Side-chain swaps in an antibody Fv against a Microbacterium glutaredoxin domain-containing protein

Target, a glutaredoxin domain-containing protein from Microbacterium: MSVVTVWTKPGCGPCAAVKTALTAAKVPFVERDLSAPDAAEDLKRFQRRGLASTPITEYSVKAVPGLLPSEIGEVIDLWRSDHHVEQT

Starting Fv, with VH and VL each numbered sequentially: VH: EVKLVESEGGLVQPGSSMKFSCTASGFTFSYKIMAWVRQVPGKGLEWVANIGLDGSFIDYLDSLKSRFIISRDNAKNILYLQMSSLKSEDTATYYCARVGPTMVLAYWGQGTTLTVSS VL: DIVMTQSQKFMSTSVGDRVSVTCKASQNVEDYVAWYQQKPGQSPKALIYSASKRLSGVPDRFTGSGSGTDFTLTINNVQSEDLAYFCQQLSYGAGTFGGGTKLEIK

Computed backbone of the complex, before any changes:
């Protein structure tokens, strides 16, 4: 099963806000450096989709840029829908 | 099991408004992304709108977002589609759907037919 | 917008045959493609997601393949007449559907 990935770059201030939001939502995630040599193909696929800068929050089919709560919420909702998060 | 039941369709004149409801059972409604999809006669399937778990996000087909409103009532397990300024090209069978992995439309209602004709 | 093209609108086949339905995306959609079956007078039924993964309860005679822009649904042991098959890309937004392919059983 895929996990949420937060794509970052060194010195990305806004990236911390995304990680904080996912932590508060209790959504597990991994962090990956989009500037790393082994992310070259990932950078190209994001650029084809018009995603030019970090942070990028990705899960399954959803990849959203920036800090907009509604867009990050789409990623969270898809993850929760797939993982059937119990409230009790 | 999973059951999605759309409200009765109808025949309306151009410029009219109409509201569909979809009653859900057999699953925890508030845990699932829901959608409306339509099938236009002589054309194929067309996505209309998606809505997040508590209305946290809403996406529309761009051409419809000025006239269509998706909403949900998680206490009653009902999905809604409010349609205004209806046009003849809105004539279609409308389906309520439960979204699954990768946003696939995993479960569908029986559909309800809207006819917009002068 | 991403256009999904099912170039064959109709395909003739016989019960028991193996049939391949194709779908082309106008740009790279990775493996985010779904396939649906629709019987006359019924709502669509999801068969495949992520290009090759069957939904629960879908028989293994349905096999999805492809990635990027070219996708195929292979149907072994064709059993029904007048069925339609639709692809859908899911890469951005809710996605777009192909125009559909009807099987005509002889």
């Amino acid at each position: 099963m895929s996990v949420v990935t937060v794509w970052t770059k060194p010195g990305c201030g806004p990236c911390a806000a995304v990680k904080t939001a996912l932590t508060a939502a209790k959504v597990p995630f991994v962090e990956r450096d989009l500037s790393a040599p082994d992310a070259a193909e990932d950078l190209k696929r994001f650029q084809r989709r018009g995603l030019a800068s970090t942070p990028i929050t990705e899960y399954s089919v959803k990849a959203v840029p920036g800090l907009l709560p509604s867009e990050i919420g789409e990623v969270i909702d898809l993850w929760r829908s797939d993982h059937h998060v119990e409230q009790t | 099991e999973v059951k999605l039941v759309e409200s009765e369709g109808g025949l309306v004149q151009p410029g009219s408004s109409m509201k569909f409801s979809c009653t859900a059972s057999g699953f925890t409604f508030s845990y699932k992304i829901m959608a409306w999809v339509r099938q236009v006669p002589g054309k194929g399937l067309e996505w209309v709108a998606n809505i997040g778990l508590d209305g946290s996000f809403i996406d529309y087909l761009d051409s419809l977002k000025s006239r269509f409103i998706i909403s949900r009532d998680n206490a009653k397990n009902i999905l809604y589609l409010q349609m205004s300024s209806l046009k003849s090209e809105d004539t279609a069978t409308y389906y309520c759907a439960r979204v699954g992995p990768t946003m696939v439309l995993a479960y569908w209602g029986q559909g309800t037919t809207l006819t917009v004709s002068s | 917008d991403i256009v999904m093209t099912q170039s064959q609108k109709f395909m003739s086949t016989s019960v028991g045959d193996r049939v391949s339905v194709t779908c082309k995306a106008s740009q790279n959609v990775e493996d985010y493609v779904a396939w649906y079956q629709q019987k006359p007078g019924q709502s669509p039924k999801a068969l495949i997601y992520s290009a090759s993964k069957r939904l629960s309860g879908v028989p293994d005679r349905f096999t999805g393949s492809g990635s990027g822009t070219d996708f195929t649904l292979t149907i072994n042991n064709v059993q029904s007449e007048d069925l339609a098959y639709f692809c859908q890309q899911l890469s951005y937004g809710a996605g777009t559907f192909g125009g559909g392919t009807k099987l005509e059983i002889k």

All structures and binding changes described here are computed predictions, not experimental observations.

The first candidate, VL L90->Y + VL S91->G, gave a predicted loss against the starting design. In CDR-L3, L90 had only grazed the target's loop residue V61, and the tyrosine packed against it, while position 91 stayed at the fringe of target R49 and V61. VH I33 and T102 also picked up target contacts, so the contacts did not explain the loss. The starting design remained the current lead.

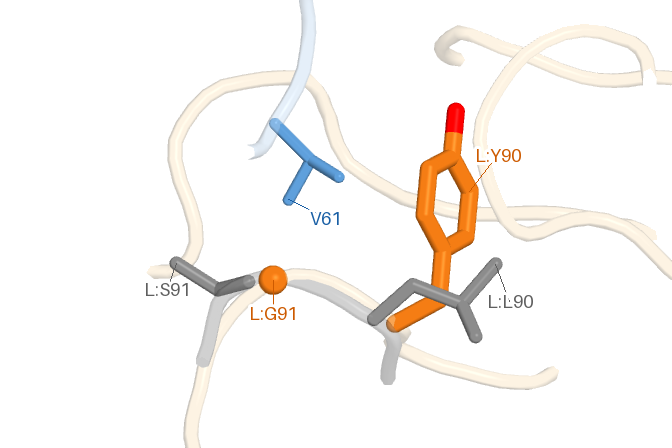
VL L90->Y + VL S91->G near target V61, with old side chains in gray, new ones in orange and target residues in blue. In every panel, a dashed line is a polar contact in that particular model; the text follows the consensus of the predictions, so the two can differ.

With VL E30->D + VL Y32->M, the modelled interaction got much weaker, and no reliable pose emerged. In CDR-L1, E30 had formed a salt bridge with target R45, while Y32 had packed on target S60 and V61 and hydrogen-bonded to the S60 backbone. Aspartate keeps the charge but shortens the reach, and methionine replaces a flat ring with a flexible chain. Either could have been responsible, and neither was kept.

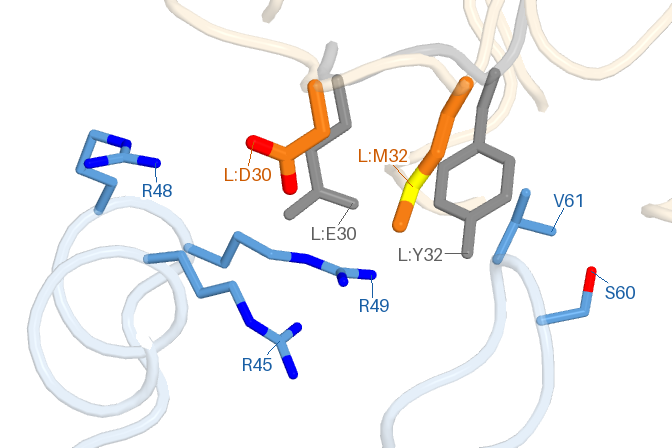
VL E30->D + VL Y32->M with target R45, R48, R49, S60 and V61.

VH S56->K + VL Y32->F made the Fv more likely to bind, by the model. Both swaps removed a hydrogen bond. VH S56, in CDR-H2, had bonded to target D77, whereas the lysine had no stable partner. VL F32 lost the bond to the target's S60 backbone but still packed on S60 and V61. VH F57 also came off target D77. The contacts did not account for the gain, though a positive charge might suit the helix carrying the target's acidic E74 and D77. This pair became the current lead.

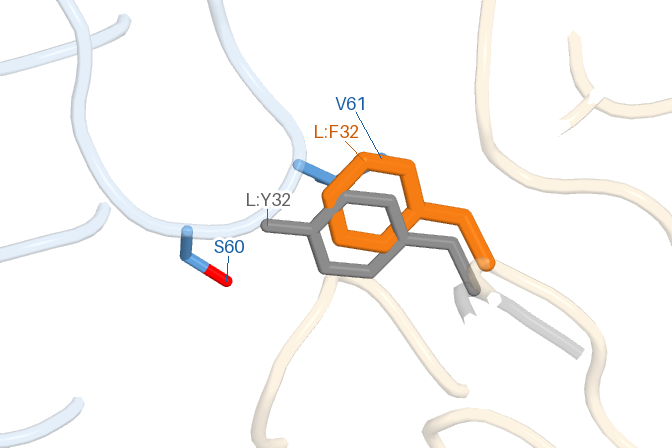
VL Y32->F beside target S60 and V61.

VH Y31->F + VH I33->A brought a large predicted loss, and the model could not place the Fv with confidence. In CDR-H1, Y31 had rested on target H84, and I33 on the helical target residues D77, L78 and S81. Phenylalanine removes only a hydroxyl, while alanine removes most of a branched hydrophobic side chain. Lost packing at 33 seemed the likelier cause, although it was not tested alone.

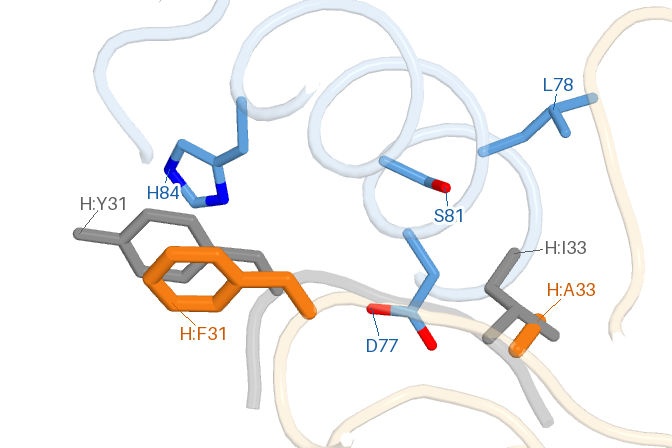
VH Y31->F + VH I33->A with target D77, L78, S81 and H84.

VH Y31->Q left the modelled interaction about the same. Glutamine packed on target H84 as tyrosine had, suggesting that this contact did not require a ring. Nearby, VH T28 gained packing on H84 and hydrogen bonds to target E86, without a net benefit. The swap was not carried forward at this point.

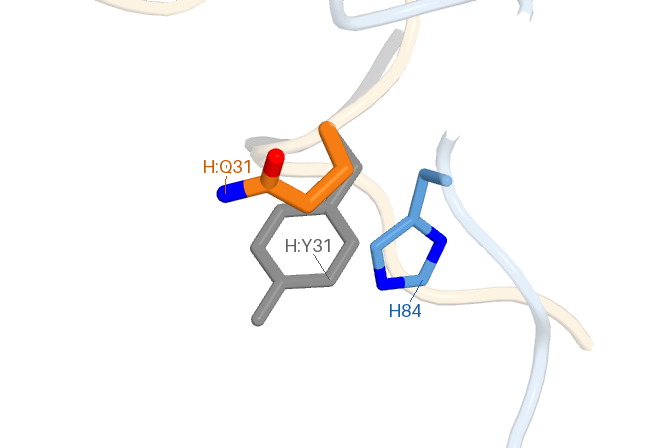
VH Y31->Q beside target H84.

VH L53->F was expected to hurt badly, and it left no trustworthy pose. L53, in CDR-H2, had packed on target D77 and R80 while its backbone hydrogen-bonded to D77. A larger, rigid ring probably could not fit against that helix with the backbone held so close. Leucine stayed.

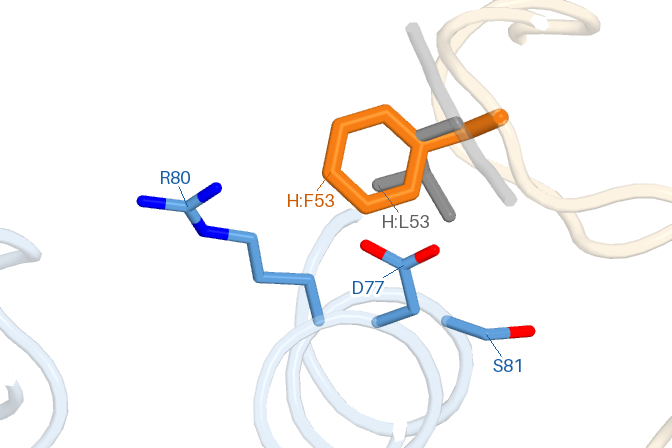
VH L53->F with target D77, R80 and S81.

The modelled interaction got stronger with VH F57->L. The CDR-H2 phenylalanine had lain on target S70 and G73, and leucine covered both and added E74. Glycine leaves a shallow patch on a helix, which the smaller, branched side chain may have fitted more closely. Elsewhere, the VH I33 backbone gained a hydrogen bond to target S81, and VL Y92 gained packing on target K62 and L78 as VH M103 left K62. This candidate became the current lead.

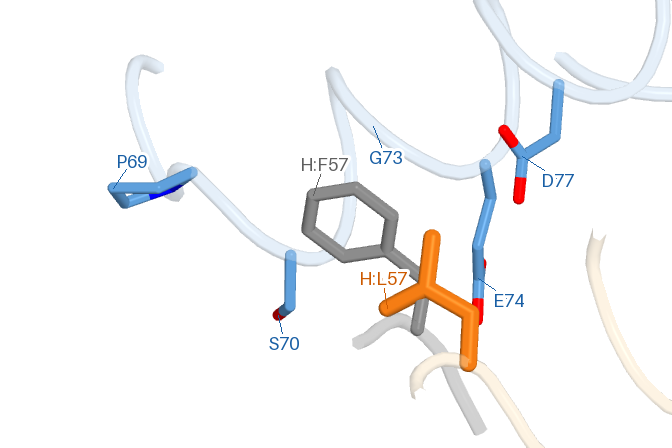
VH F57->L with target P69, S70, G73, E74 and D77.

VH T102->A produced no clear predicted change. This CDR-H3 threonine had only brushed target S60, V61 and D82, and alanine still skirted the first two. VH M103 returned to target K62, VL S91 and Y92 engaged target R49, and the VH I33 bond to target S81 disappeared along with some VL Y92 packing. These shifts apparently balanced out, and the current lead stood.

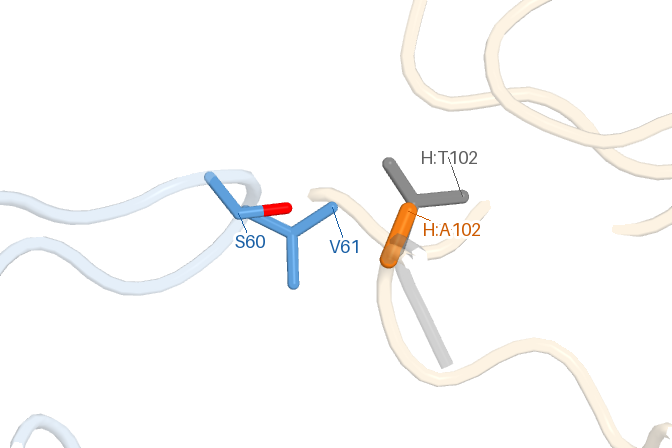
VH T102->A near target S60 and V61.

Combining VH Y31->Q + VH T102->A yielded a predicted gain. Y31 had been covering target H84 and V85, while Q31 touched only H84, and A102 remained peripheral. VH T28 now packed on H84 and hydrogen-bonded to both H84 and target E86, though the VH I33 bond to target S81 and some VL Y92 packing were lost. The slimmer glutamine may have let T28 approach the target's tail. Each swap had been neutral alone, Y31->Q on an earlier lead, so neither could take sole credit. Both entered the current lead.

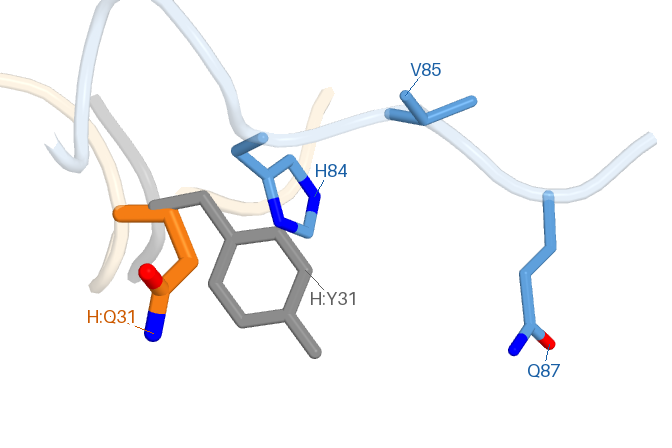
VH Y31->Q with target H84, V85 and Q87.

VH P101->K + VL V29->I was expected neither to help nor to hurt. Lysine at CDR-H3 position 101 stayed as marginal to target D82 as proline had been, forming no salt bridge. VL position 29 made no lasting target contact with either side chain. The pair was set aside.

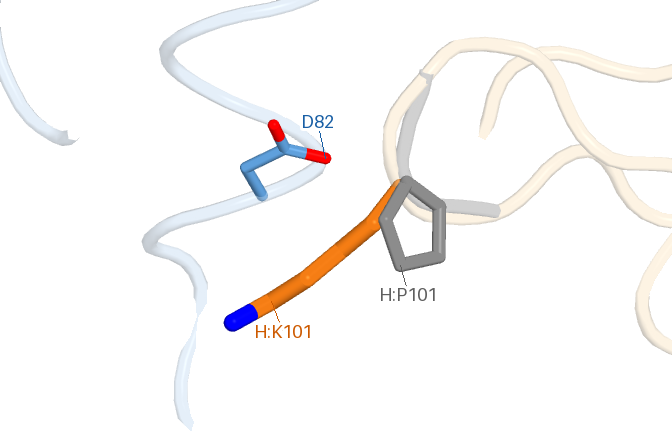
VH P101->K near target D82.

By the model, VH D54->S + VH I58->T was about as likely to bind as the current lead. Neither CDR-H2 position held a stable target contact before or after, which probably explained why losing a charge and some hydrophobic bulk mattered little. Neither swap was kept.

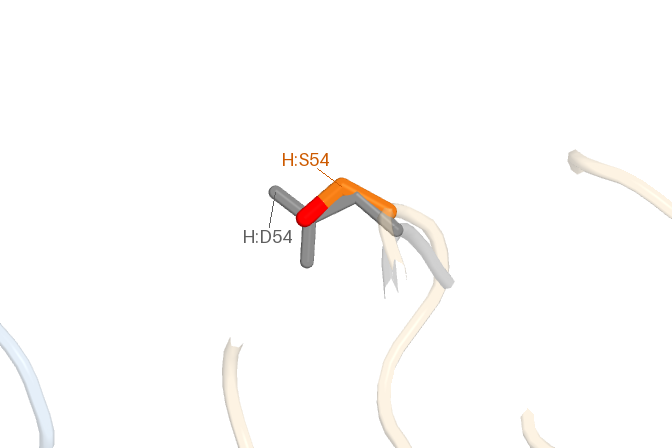
VH D54->S, with no target residue close enough to be drawn.

VH P101->K on its own also left predicted binding essentially unchanged. The lysine again only skimmed target D82, so an opposite charge nearby was apparently not enough to help. Proline was retained.

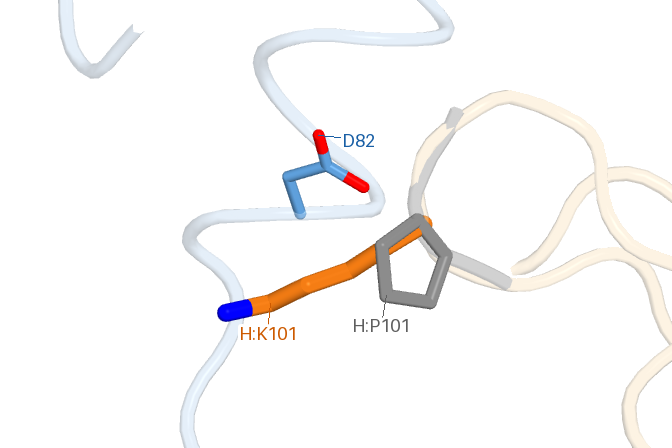
VH P101->K as a single swap, with target D82.

A large predicted loss followed VH L53->F + VL F32->I, with no dependable pose. The swaps replaced the VH leucine that sat on target D77 and R80 and the VL ring that sat on target V61. Since L53->F had been very damaging alone, this candidate said little about isoleucine at VL 32.

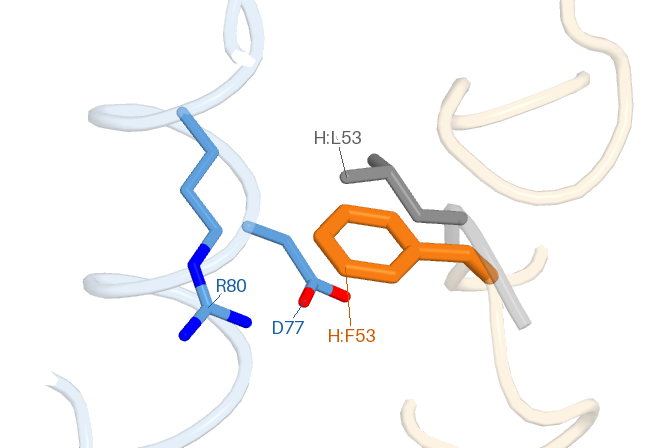
VH L53->F beside target D77 and R80.

VH T28->V made the modelled interaction weaker. Valine has nearly the shape of threonine and still packed on target H84, but the hydrogen bonds to H84 and E86 were gone, including the one from the VH backbone. This pointed to the hydroxyl as what held that end of CDR-H1 against the target's polar tail. Threonine stayed.

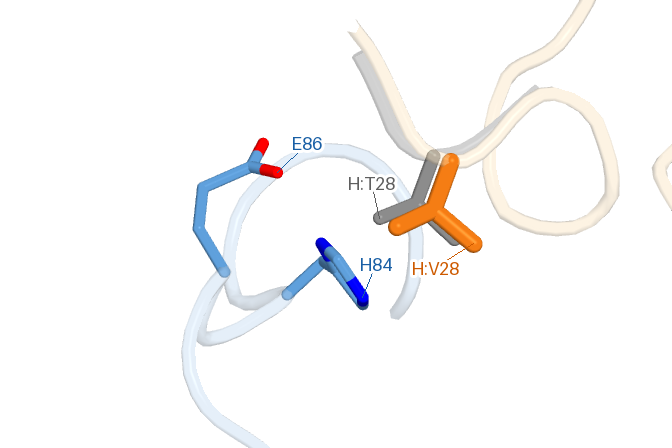
VH T28->V with target H84 and E86.

VH K56->S + VH P101->K was far less likely to bind, by the model, and its pose was uncertain. K56 had had no stable target partner and P101 had scarcely reached target D82, so the contacts offered no explanation. Because P101->K alone was neutral, suspicion fell on removing K56, perhaps for its charge near the acidic helix, though an effect of the combination remained possible.

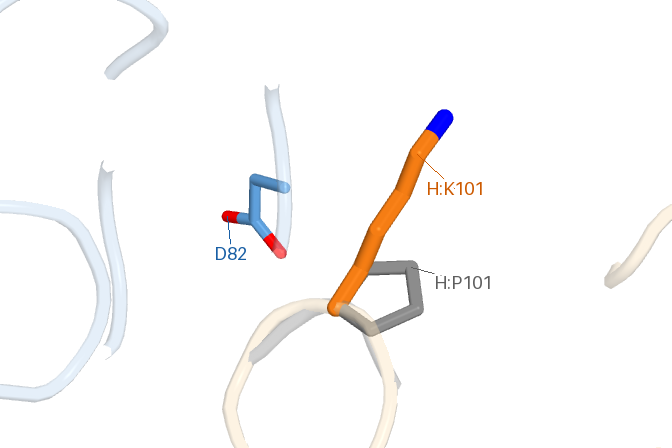
VH P101->K near target D82, with the variant overlaid on the earlier design's pose.

With VH Q31->Y + VH L53->I, the modelled interaction weakened sharply. Tyrosine spread over target H84, V85 and E86, but VH T28 lost its hold on H84 and its backbone bond to E86. Isoleucine, which branches closer to the backbone than leucine, kept target R80 but lost both the packing and the hydrogen bond at D77. Both swaps may have contributed, and neither was kept.

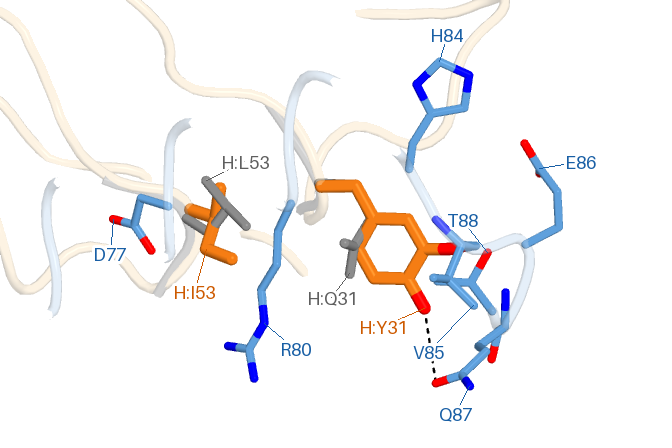
VH Q31->Y + VH L53->I with target D77, R80 and H84 through T88.

The best design overall carried VH Y31->Q + VH S56->K + VH F57->L + VH T102->A + VL Y32->F. It had a confidently modelled interface and was far more likely to bind than the start, by the model.

Final sequence: VH: EVKLVESEGGLVQPGSSMKFSCTASGFTFSQKIMAWVRQVPGKGLEWVANIGLDGKLIDYLDSLKSRFIISRDNAKNILYLQMSSLKSEDTATYYCARVGPAMVLAYWGQGTTLTVSS VL: DIVMTQSQKFMSTSVGDRVSVTCKASQNVEDFVAWYQQKPGQSPKALIYSASKRLSGVPDRFTGSGSGTDFTLTINNVQSEDLAYFCQQLSYGAGTFGGGTKLEIK

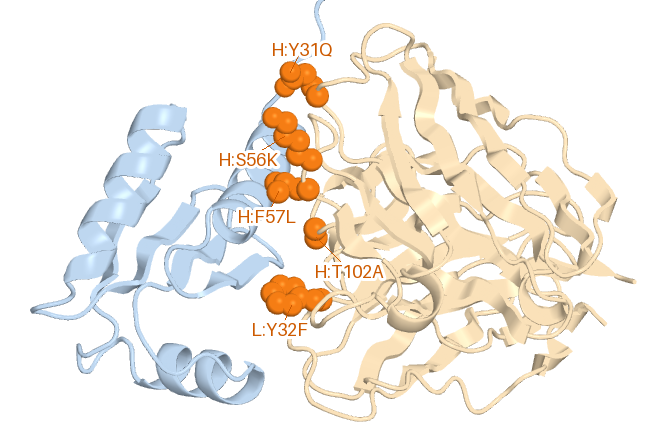
The final complex, with the target in pale blue, the Fv in pale orange and side chains that differ from the start as orange spheres.

Against this target, the predictions favor closely fitting aliphatic side chains along the helix from S70 to S81: VH L57 over S70, G73 and E74, VH L53 against D77 and R80, and VH I33 on D77 and L78. VH K32 adds a hydrogen bond to the target's S81 backbone. Lysine appears useful at VH 56 despite having no fixed partner. At the target's H84 and E86, the model prefers a hydrogen-bonding threonine at VH 28, with glutamine at VH 31 helping in the company of alanine at VH 102.

The other side of the modelled interface puts VL F32 on target V61 and VH M103 on V61, K62 and L78. VL E30 forms a salt bridge with target R49, VL Y92 packs on R49, and VL N28 rests on target R48, though none of these residues was tested alone.

The predictions argue against a ring at VH 53 and against removing the hydroxyl at VH 28. Paired swaps also suggest caution over isoleucine at VH 53, shrinking VH I33, removing VH K56, shortening VL E30, losing the ring at VL 32 and altering VL 90 and 91 together. Extra contacts alone did not reliably bring a predicted gain.